Mutating an antibody Fv against a DUF2158 domain-containing protein

An isoleucine sits on a short loop between two strands of the target, a DUF2158 domain-containing protein from Pseudomonadota, and both chains of an antibody Fv gather around it. The strands nearby offer an aspartate, valines and a run of threonines.

Target sequence: MGIAMPTKAQTATENSSTDLPEHFTARIDGKVQHRVGDGPLEDLPIGQEVQVDVAIASMVVSWRSEGQPITTTLAREEFLLYVDDGSITILS

Starting antibody: VH: QVQLQESGPGLVKPSQTLSLTCSFSGFSLDSPDVVLGWIRQPSGKGLEWLAHIFYDDEKSYNPSLKSRLTISKDTSKNQVSLKITSVTAADTAVYFCARFDALEFPVESWGQGTLVTVSS VL: DIQMTQSTSSLSASVGDRVTITCRASQSVKKFLNWYQQKPGKAVKLLIYWADRLESGVPSRFSGSGSGTDYTLTISSLQQEDFATYFCQQSFSLPITFGQGTKLEIK

Computed backbone of the complex, before any changes:
């Protein structure tokens, strides 16, 4: 069982979250997990390019798998931690 | 279980400051997944978000009222408060305390609401 | 600001009917769309969050759907306790905004 990530637990590094564009692309380069509803944590596909849109306190991460649109959310602080450890690479 | 209860003055005169308090139980203000705030509804009208506050004291205000609003919390008393300065008849409404989910931001729990009337 | 429109302000229906209530956003809210039930004298109740997720304790006759700007709440077989006002709400961007509500009345 994975540990549930806090939605707004820690202050991000100074200015990093407020400096992101509202919309950008990224790539999954490491272990990134998300929860779909009440289900188990699932890994995002390594190597996947994703669209990221900034919401109130979360990042909307979306891509297509076999023609099907997939959308999930990560807490903003959680997303930034993944960027910091190299599991998510911002592309544009 | 999660409970939210509003306390307010009932009647406020124009130009005065409206002060509201929400007392809560069943959760901790120190939990990072907890966001508390205020929503109001004038009689027979739609719902209007006013403000919210995170566990770490980050705050957001409705820009249409933001110069008049102050949200604050008191962790030791399990309370969140809202002040609205310089009230007019347009501030007459039922005021709801609200708990938001910090990820997708639905209002997970609502208080019963407290009516505040602004009248001379 | 994202404006939320519920084009029907009042809807009459009978017990057992299938009821659909619509909500349109002025721009995409990326499934950050929630539905609430309001009855006089009772606390407002969350029914559906993230467009289509059923809140715990809510009967399965309630469902949500939609994406982008267009969202619906469906009650598959209306019960007597379902006569209420229903609001949609977007939580994608500040300020948080609500639809004006759809009052569901007994026919």
């Amino acid at each position: 069982m994975g540990i549930a990530m806090p939605t707004k637990a820690q202050t991000a590094t100074e200015n990093s979250s407020t400096d992101l564009p509202e919309h950008f692309t990224a790539r999954i380069d490491g272990k990134v997990q998300h929860r779909v509803g009440d289900g188990p944590l699932e890994d995002l596909p390594i190597g996947q390019e994703v669209q990221v849109d900034v919401a109130i306190a979360s990042m909307v991460v979306s891509w297509r798998s076999e023609g099907q649109p997939i959308t999930t959310t990560l807490a903003r602080e959680e997303f930034l931690l993944y960027v910091d450890d190299g599991s998510i690479t911002i592309l544009s | 279980q999660v409970q939210l209860q509003e306390s307010g003055p009932g009647l406020v005169k124009p130009s005065q400051t409206l002060s509201l308090t929400c007392s809560f139980s069943g959760f901790s203000l120190d939990s990072p997944d907890v966001v508390l705030g205020w929503i109001r509804q004038p009689s027979g009208k739609g719902l209007e978000w006013l403000a919210h506050i995170f566990y770490d004291d980050e705050k957001s205000y409705n820009p249409s009222l933001k110069s008049r609003l102050t949200i604050s919390k008191d962790t030791s008393k399990n309370q969140v408060s809202l002040k609205i300065t310089s009230v007019t008849a347009a501030d007459t409404a039922v005021y709801f305390c609200a708990r938001f989910d910090a990820l997708e931001f639905p209002v997970e729990s609502w208080g019963q609401g407290t009516l505040v009337t602004v009248s001379s | 600001d994202i404006q939320m429109t519920q084009s029907t302000s009042s809807l009459s229906a009978s017990v057992g009917d299938r009821v659909t209530i619509t909500c349109r956003a002025s721009q995409s809210v990326k499934k950050f769309l929630n539905w609430y039930q309001q009855k006089p004298g009772k606390a407002v109740k969350l029914l559906i969050y993230w467009a289509d997720r059923l809140e715990s304790g809510v009967p399965s006759r309630f469902s949500g759907s939609g994406s982008g700007t267009d969202y619906t709440l469906t009650i598959s077989s209306l019960q007597q306790e379902d006569f209420a006002t229903y609001f949609c709400q977007q939580s994608f961007s500040l300020p948080i905004t609500f639809g004006q509500g759809t009052k569901l009345e007994i026919k």

All structures and outcomes here come from computer predictions of the complex, and none from measurement. Residues are numbered sequentially along each chain rather than by an antibody scheme.

At the start, light-chain CDR-L3 and heavy-chain F105 meet that isoleucine, target I56. Light-chain F32 and W50 lie against the strands, light-chain K30 pairs with target D53, and the heavy chain also reaches target P6 to K8. Each design is compared with the parent sequence, meaning the best one so far.

The first design carries light-chain F92->S, and predicted affinity falls sharply. In the parent, this CDR-L3 phenylalanine rests on target A55 while its backbone hydrogen-bonds to that of target I56. With serine, the antibody cannot be placed reliably. Serine has the same backbone groups, so the ring's packing probably helps hold the loop where that bond can form.

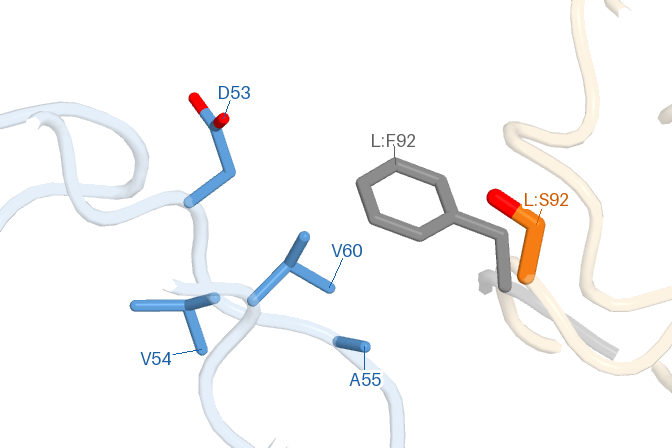
Light-chain F92->S, with the old side chain in gray, the new one in orange and target D53, V54, A55 and V60 in blue. Dashes in these pictures mark polar contacts in a single prediction; the text goes by what most predictions agree on, which may be fewer bonds.

With light-chain E55->I, computed binding is essentially unchanged. Neither side chain at this CDR-L2 position keeps in contact with the target, which may be why trading a charge for a hydrocarbon matters so little. The parent sequence stays.

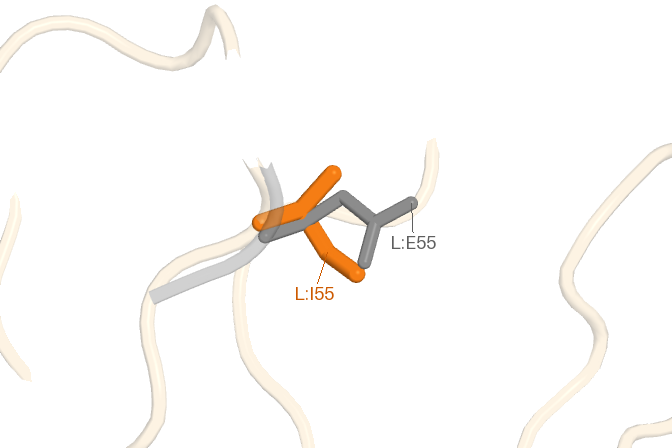
Light-chain E55->I, with no target residue near enough to draw.

Light-chain K31->L makes predicted binding stronger. The CDR-L1 lysine has no stable partner, whereas leucine settles against target T71, and light-chain F92 gains contact with target D53. Threonine carries a methyl group, which plausibly suits leucine better than a flexible, charged side chain. This design becomes the parent sequence.

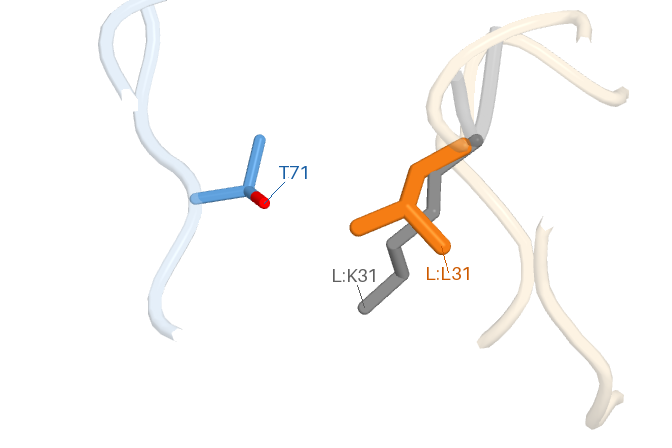
Light-chain K31->L beside target T71.

A design pairing heavy-chain D33->F with light-chain W50->F ranks worse. The CDR-L2 tryptophan spans target T71, T72 and T73, but the smaller phenylalanine reaches only T73. In CDR-H1, position 33 loses its faint touch on target P6, and heavy-chain P32 leaves that proline too. Light-chain F92 also parts from target D53. Reduced cover of the threonines is a likely cost, though either mutation could contribute.

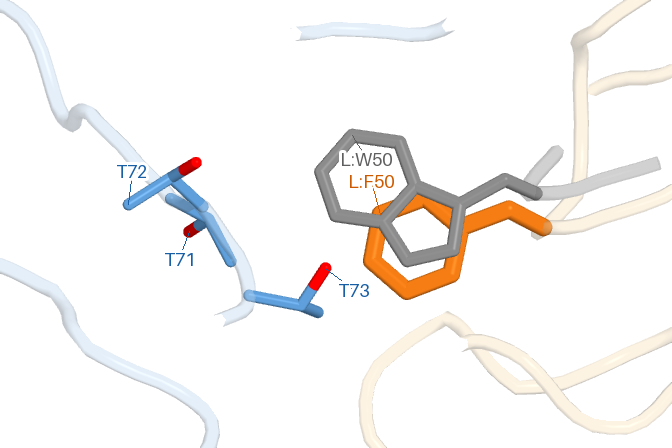
Light-chain W50->F beside target T71, T72 and T73.

Combining light-chain K30->T and L31->K sends computed binding far down. The parent has a salt bridge from K30 to target D53 and packing from L31 to target T71, while the mutant has no dependable binding geometry. Since position 31 simply reverts, this is the starting antibody with only K30 changed, which points to the salt bridge as an important anchor.

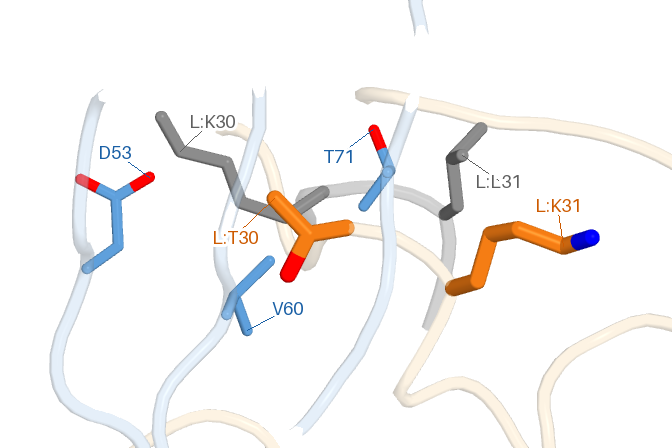
Light-chain K30->T and L31->K with target D53, V60 and T71.

Heavy-chain S31->D leaves predicted affinity about level. This CDR-H1 position has no lasting contact as either residue. Packing of heavy-chain E58 on target K8 and of heavy-chain F105 on target A57 disappears at little apparent cost. The mutation is not kept.

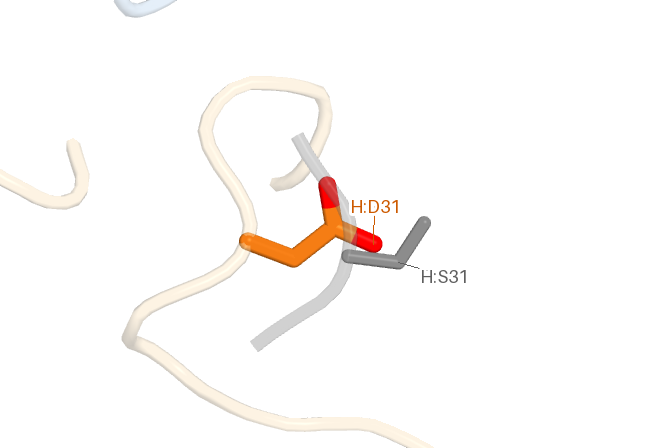
Heavy-chain S31->D, with no target residue within drawing range.

Light-chain K30->S together with L31->A gives much weaker predicted binding, and no trustworthy arrangement of the complex emerges. Serine has no charge to offer target D53, and alanine has less reach toward target T71, so CDR-L1 probably loses both holds.

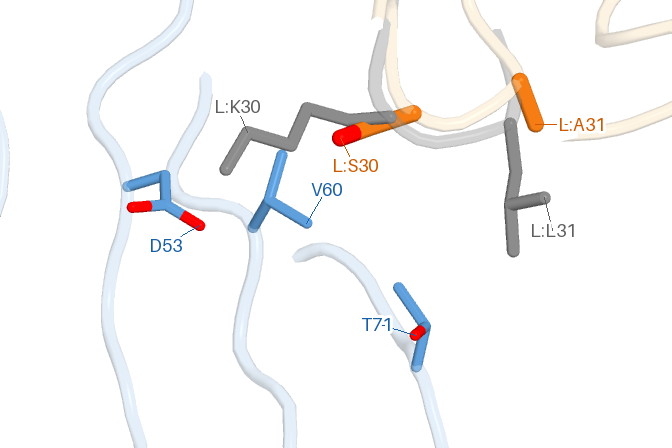
Light-chain K30->S and L31->A with target D53, V60 and T71.

With heavy-chain F105->M and light-chain S93->L, predicted affinity rises. The CDR-H3 phenylalanine lies against target I56 and A57, and methionine keeps the I56 contact. In CDR-L3, serine only grazes target I56, while leucine grazes V54 as well. Flexible methionine may fit the branched isoleucine more comfortably, but these contacts do not clearly explain the gain. Both mutations enter the parent sequence.

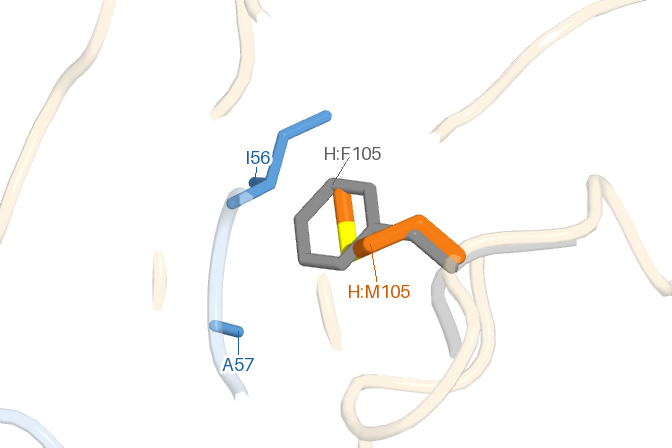
Heavy-chain F105->M beside target I56 and A57.

The design with heavy-chain L103->D and light-chain W50->Y ranks far worse. The CDR-H3 leucine makes a backbone hydrogen bond to target S58 and leans on target A75, whereas aspartate merely brushes both. Tyrosine retains only T73 of the target's threonine run, the antibody shifts, and light-chain L31 loses target T71. A charge in a nonpolar spot and a smaller ring may each do harm.

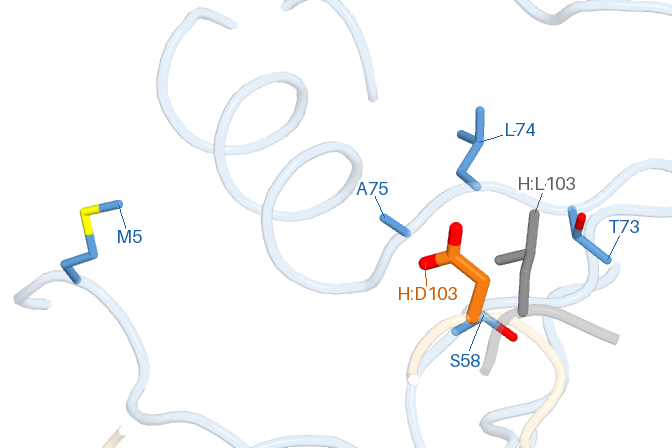
Heavy-chain L103->D among target M5, S58, T73, L74 and A75.

When light-chain R53->L and I96->M are made together, computed binding goes up. The CDR-L2 arginine hardly reaches target G37, but leucine sits against target V36, a natural hydrophobic partner. In CDR-L3, methionine contacts target I56 as isoleucine does. The new valine contact is a plausible cause, although neither mutation is tested alone. Both are carried forward.

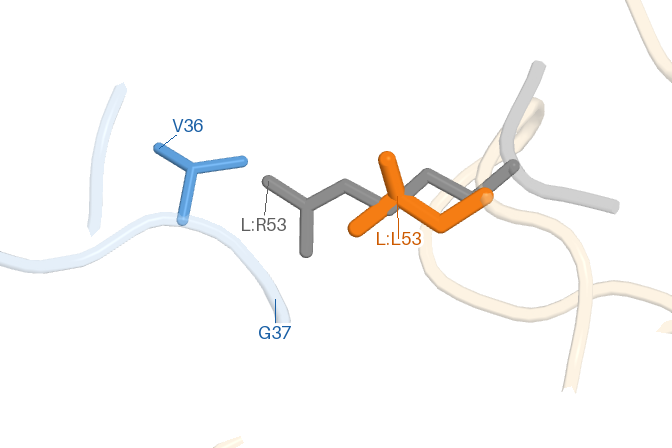
Light-chain R53->L beside target V36 and G37.

Heavy-chain L103->W plus light-chain Y49->Q makes predicted binding weaker. Tryptophan preserves the backbone bond to target S58 but trades leucine's packing on target S58, T73 and A75 for M5 and P6, suggesting that it is too bulky for the original spot. Glutamine, meanwhile, gives up the framework tyrosine's contact with target G37.

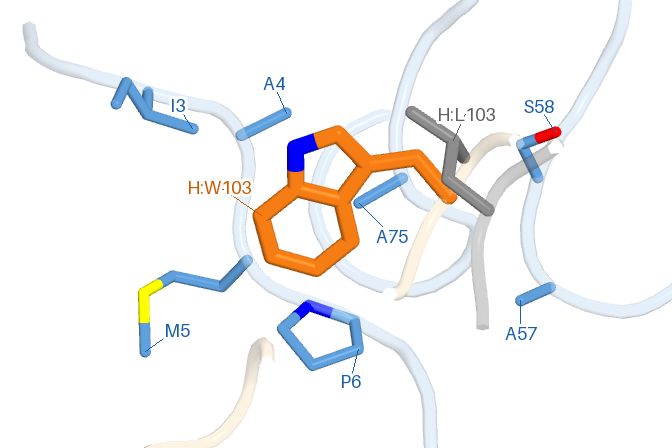
Heavy-chain L103->W with target residues including M5, P6, S58 and A75.

For heavy-chain L103->G with light-chain L93->T, predicted affinity falls. Glycine keeps the bond to target S58 but has no side chain to lay against T73 and A75, and the antibody moves. Threonine skims target I56 and loses leucine's light touch on V54. The backbone bond alone seems insufficient, though the light-chain mutation may share the blame.

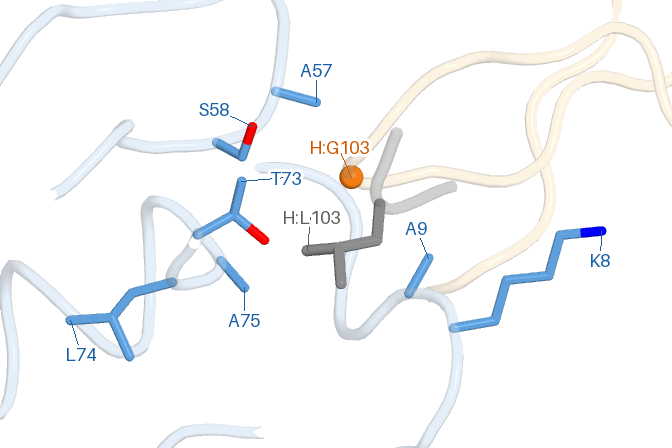
Heavy-chain L103->G with target residues including S58, T73, L74 and A75.

A design bearing light-chain F32->N and M96->W ranks much worse. In the parent, F32 bridges target A55, V60 and T73, and M96 touches target I56. The mutant finds no convincing position on the target. Small, polar asparagine is probably a poor cover for that patch, and tryptophan may crowd the isoleucine, but the effects cannot be separated.

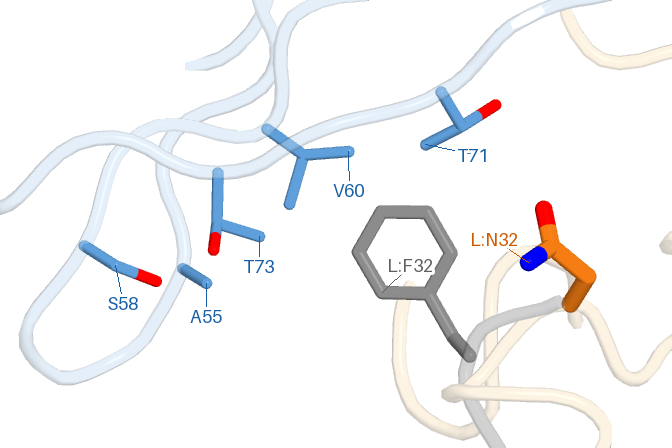
Light-chain F32->N among target A55, S58, V60, T71 and T73.

Heavy-chain D56->W and A102->V leave computed binding roughly where it is. Position 56 in CDR-H2 makes no consistent contact either way, and position 102 in CDR-H3 stays at the fringe of target A57, which heavy-chain M105 ceases to touch. The added bulk finds no firm partner, and the parent sequence is retained.

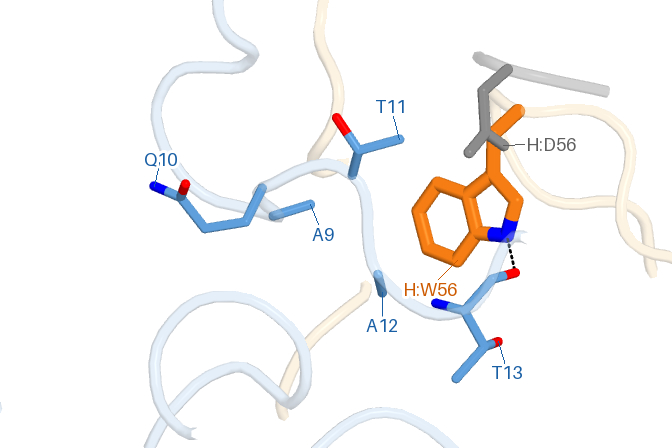
Heavy-chain D56->W with target A9 through T13.

With heavy-chain D101->G and light-chain K30->T, predicted affinity falls steeply. The salt bridge to target D53 gives way to glancing contacts with target V60 and T71. Heavy-chain position 101 has no steady contact before or after, yet nearby L103 loses its bond to target S58, so glycine may also loosen CDR-H3.

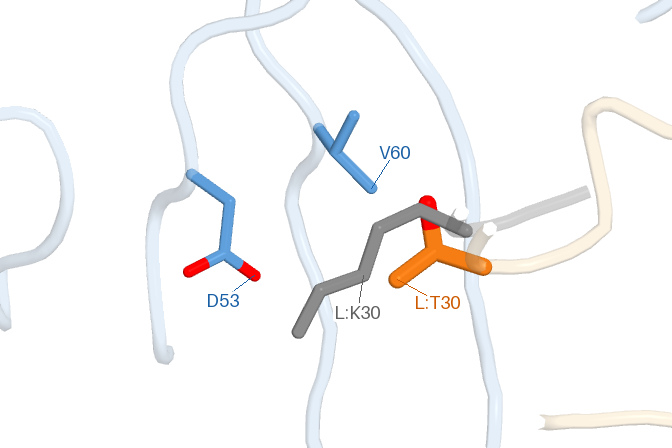
Light-chain K30->T beside target D53 and V60.

Heavy-chain V107->I with light-chain K30->S makes predicted binding far weaker. Neither residue at heavy-chain position 107 engages the target. Serine only skirts target V60 and T71, the salt bridge to D53 is gone, and the antibody changes position. The lost charge pair is the likelier cause, since every design lacking this lysine ranks far worse.

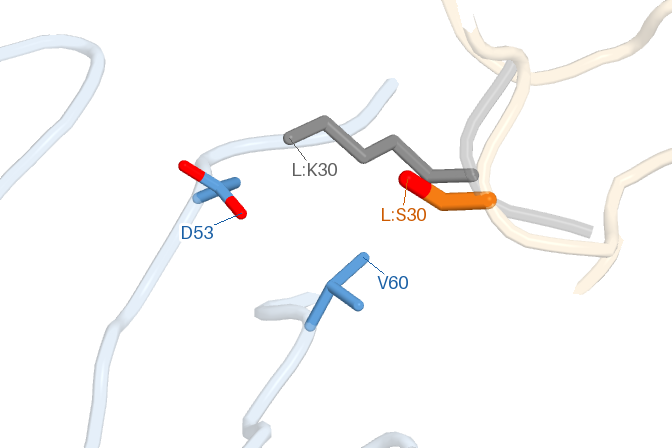
Light-chain K30->S beside target D53 and V60.

The best design overall carries heavy-chain F105->M and light-chain K31->L, R53->L, S93->L and I96->M. It ranks far better than the starting antibody, and its interface is predicted with moderate confidence.

Final antibody: VH: QVQLQESGPGLVKPSQTLSLTCSFSGFSLDSPDVVLGWIRQPSGKGLEWLAHIFYDDEKSYNPSLKSRLTISKDTSKNQVSLKITSVTAADTAVYFCARFDALEMPVESWGQGTLVTVSS VL: DIQMTQSTSSLSASVGDRVTITCRASQSVKLFLNWYQQKPGKAVKLLIYWADLLESGVPSRFSGSGSGTDYTLTISSLQQEDFATYFCQQSFLLPMTFGQGTKLEIK

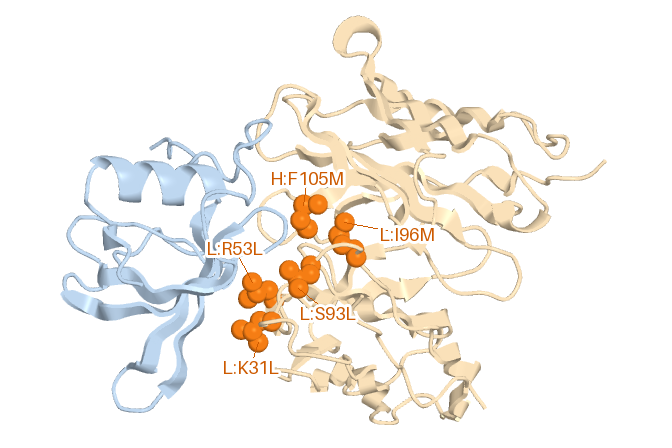
The final complex, with the target in pale blue, the antibody in pale orange and the side chains that differ from the start as orange spheres.

The predictions favor a largely hydrophobic interface held in register by a few polar links. Target D53 calls for a positive partner, supplied by light-chain K30. Light-chain F92 and heavy-chain L103 each combine packing with a backbone hydrogen bond, to target I56 and S58 respectively, and heavy-chain E104 hydrogen-bonds to target T73. The strand surface suits large aromatics at light-chain 32 and 50, with leucine at light-chain 31 against target T71. The best design also sets light-chain L53 against target V36 and surrounds target I56 with light-chain L94, light-chain M96 and heavy-chain M105, although L53 and the methionines each arrive alongside another mutation.

The predictions argue against small polar residues at light-chain 30 and 92. On the evidence of paired mutations, they also disfavor losing the rings at light-chain 32 and 49, shrinking light-chain W50, and making heavy-chain 103 acidic, tiny or very bulky. Mutations that reach no target residue offer little. What they favor is keeping the salt bridge and the light-chain aromatics, then adding medium-sized nonpolar side chains where the target has a surface to meet them.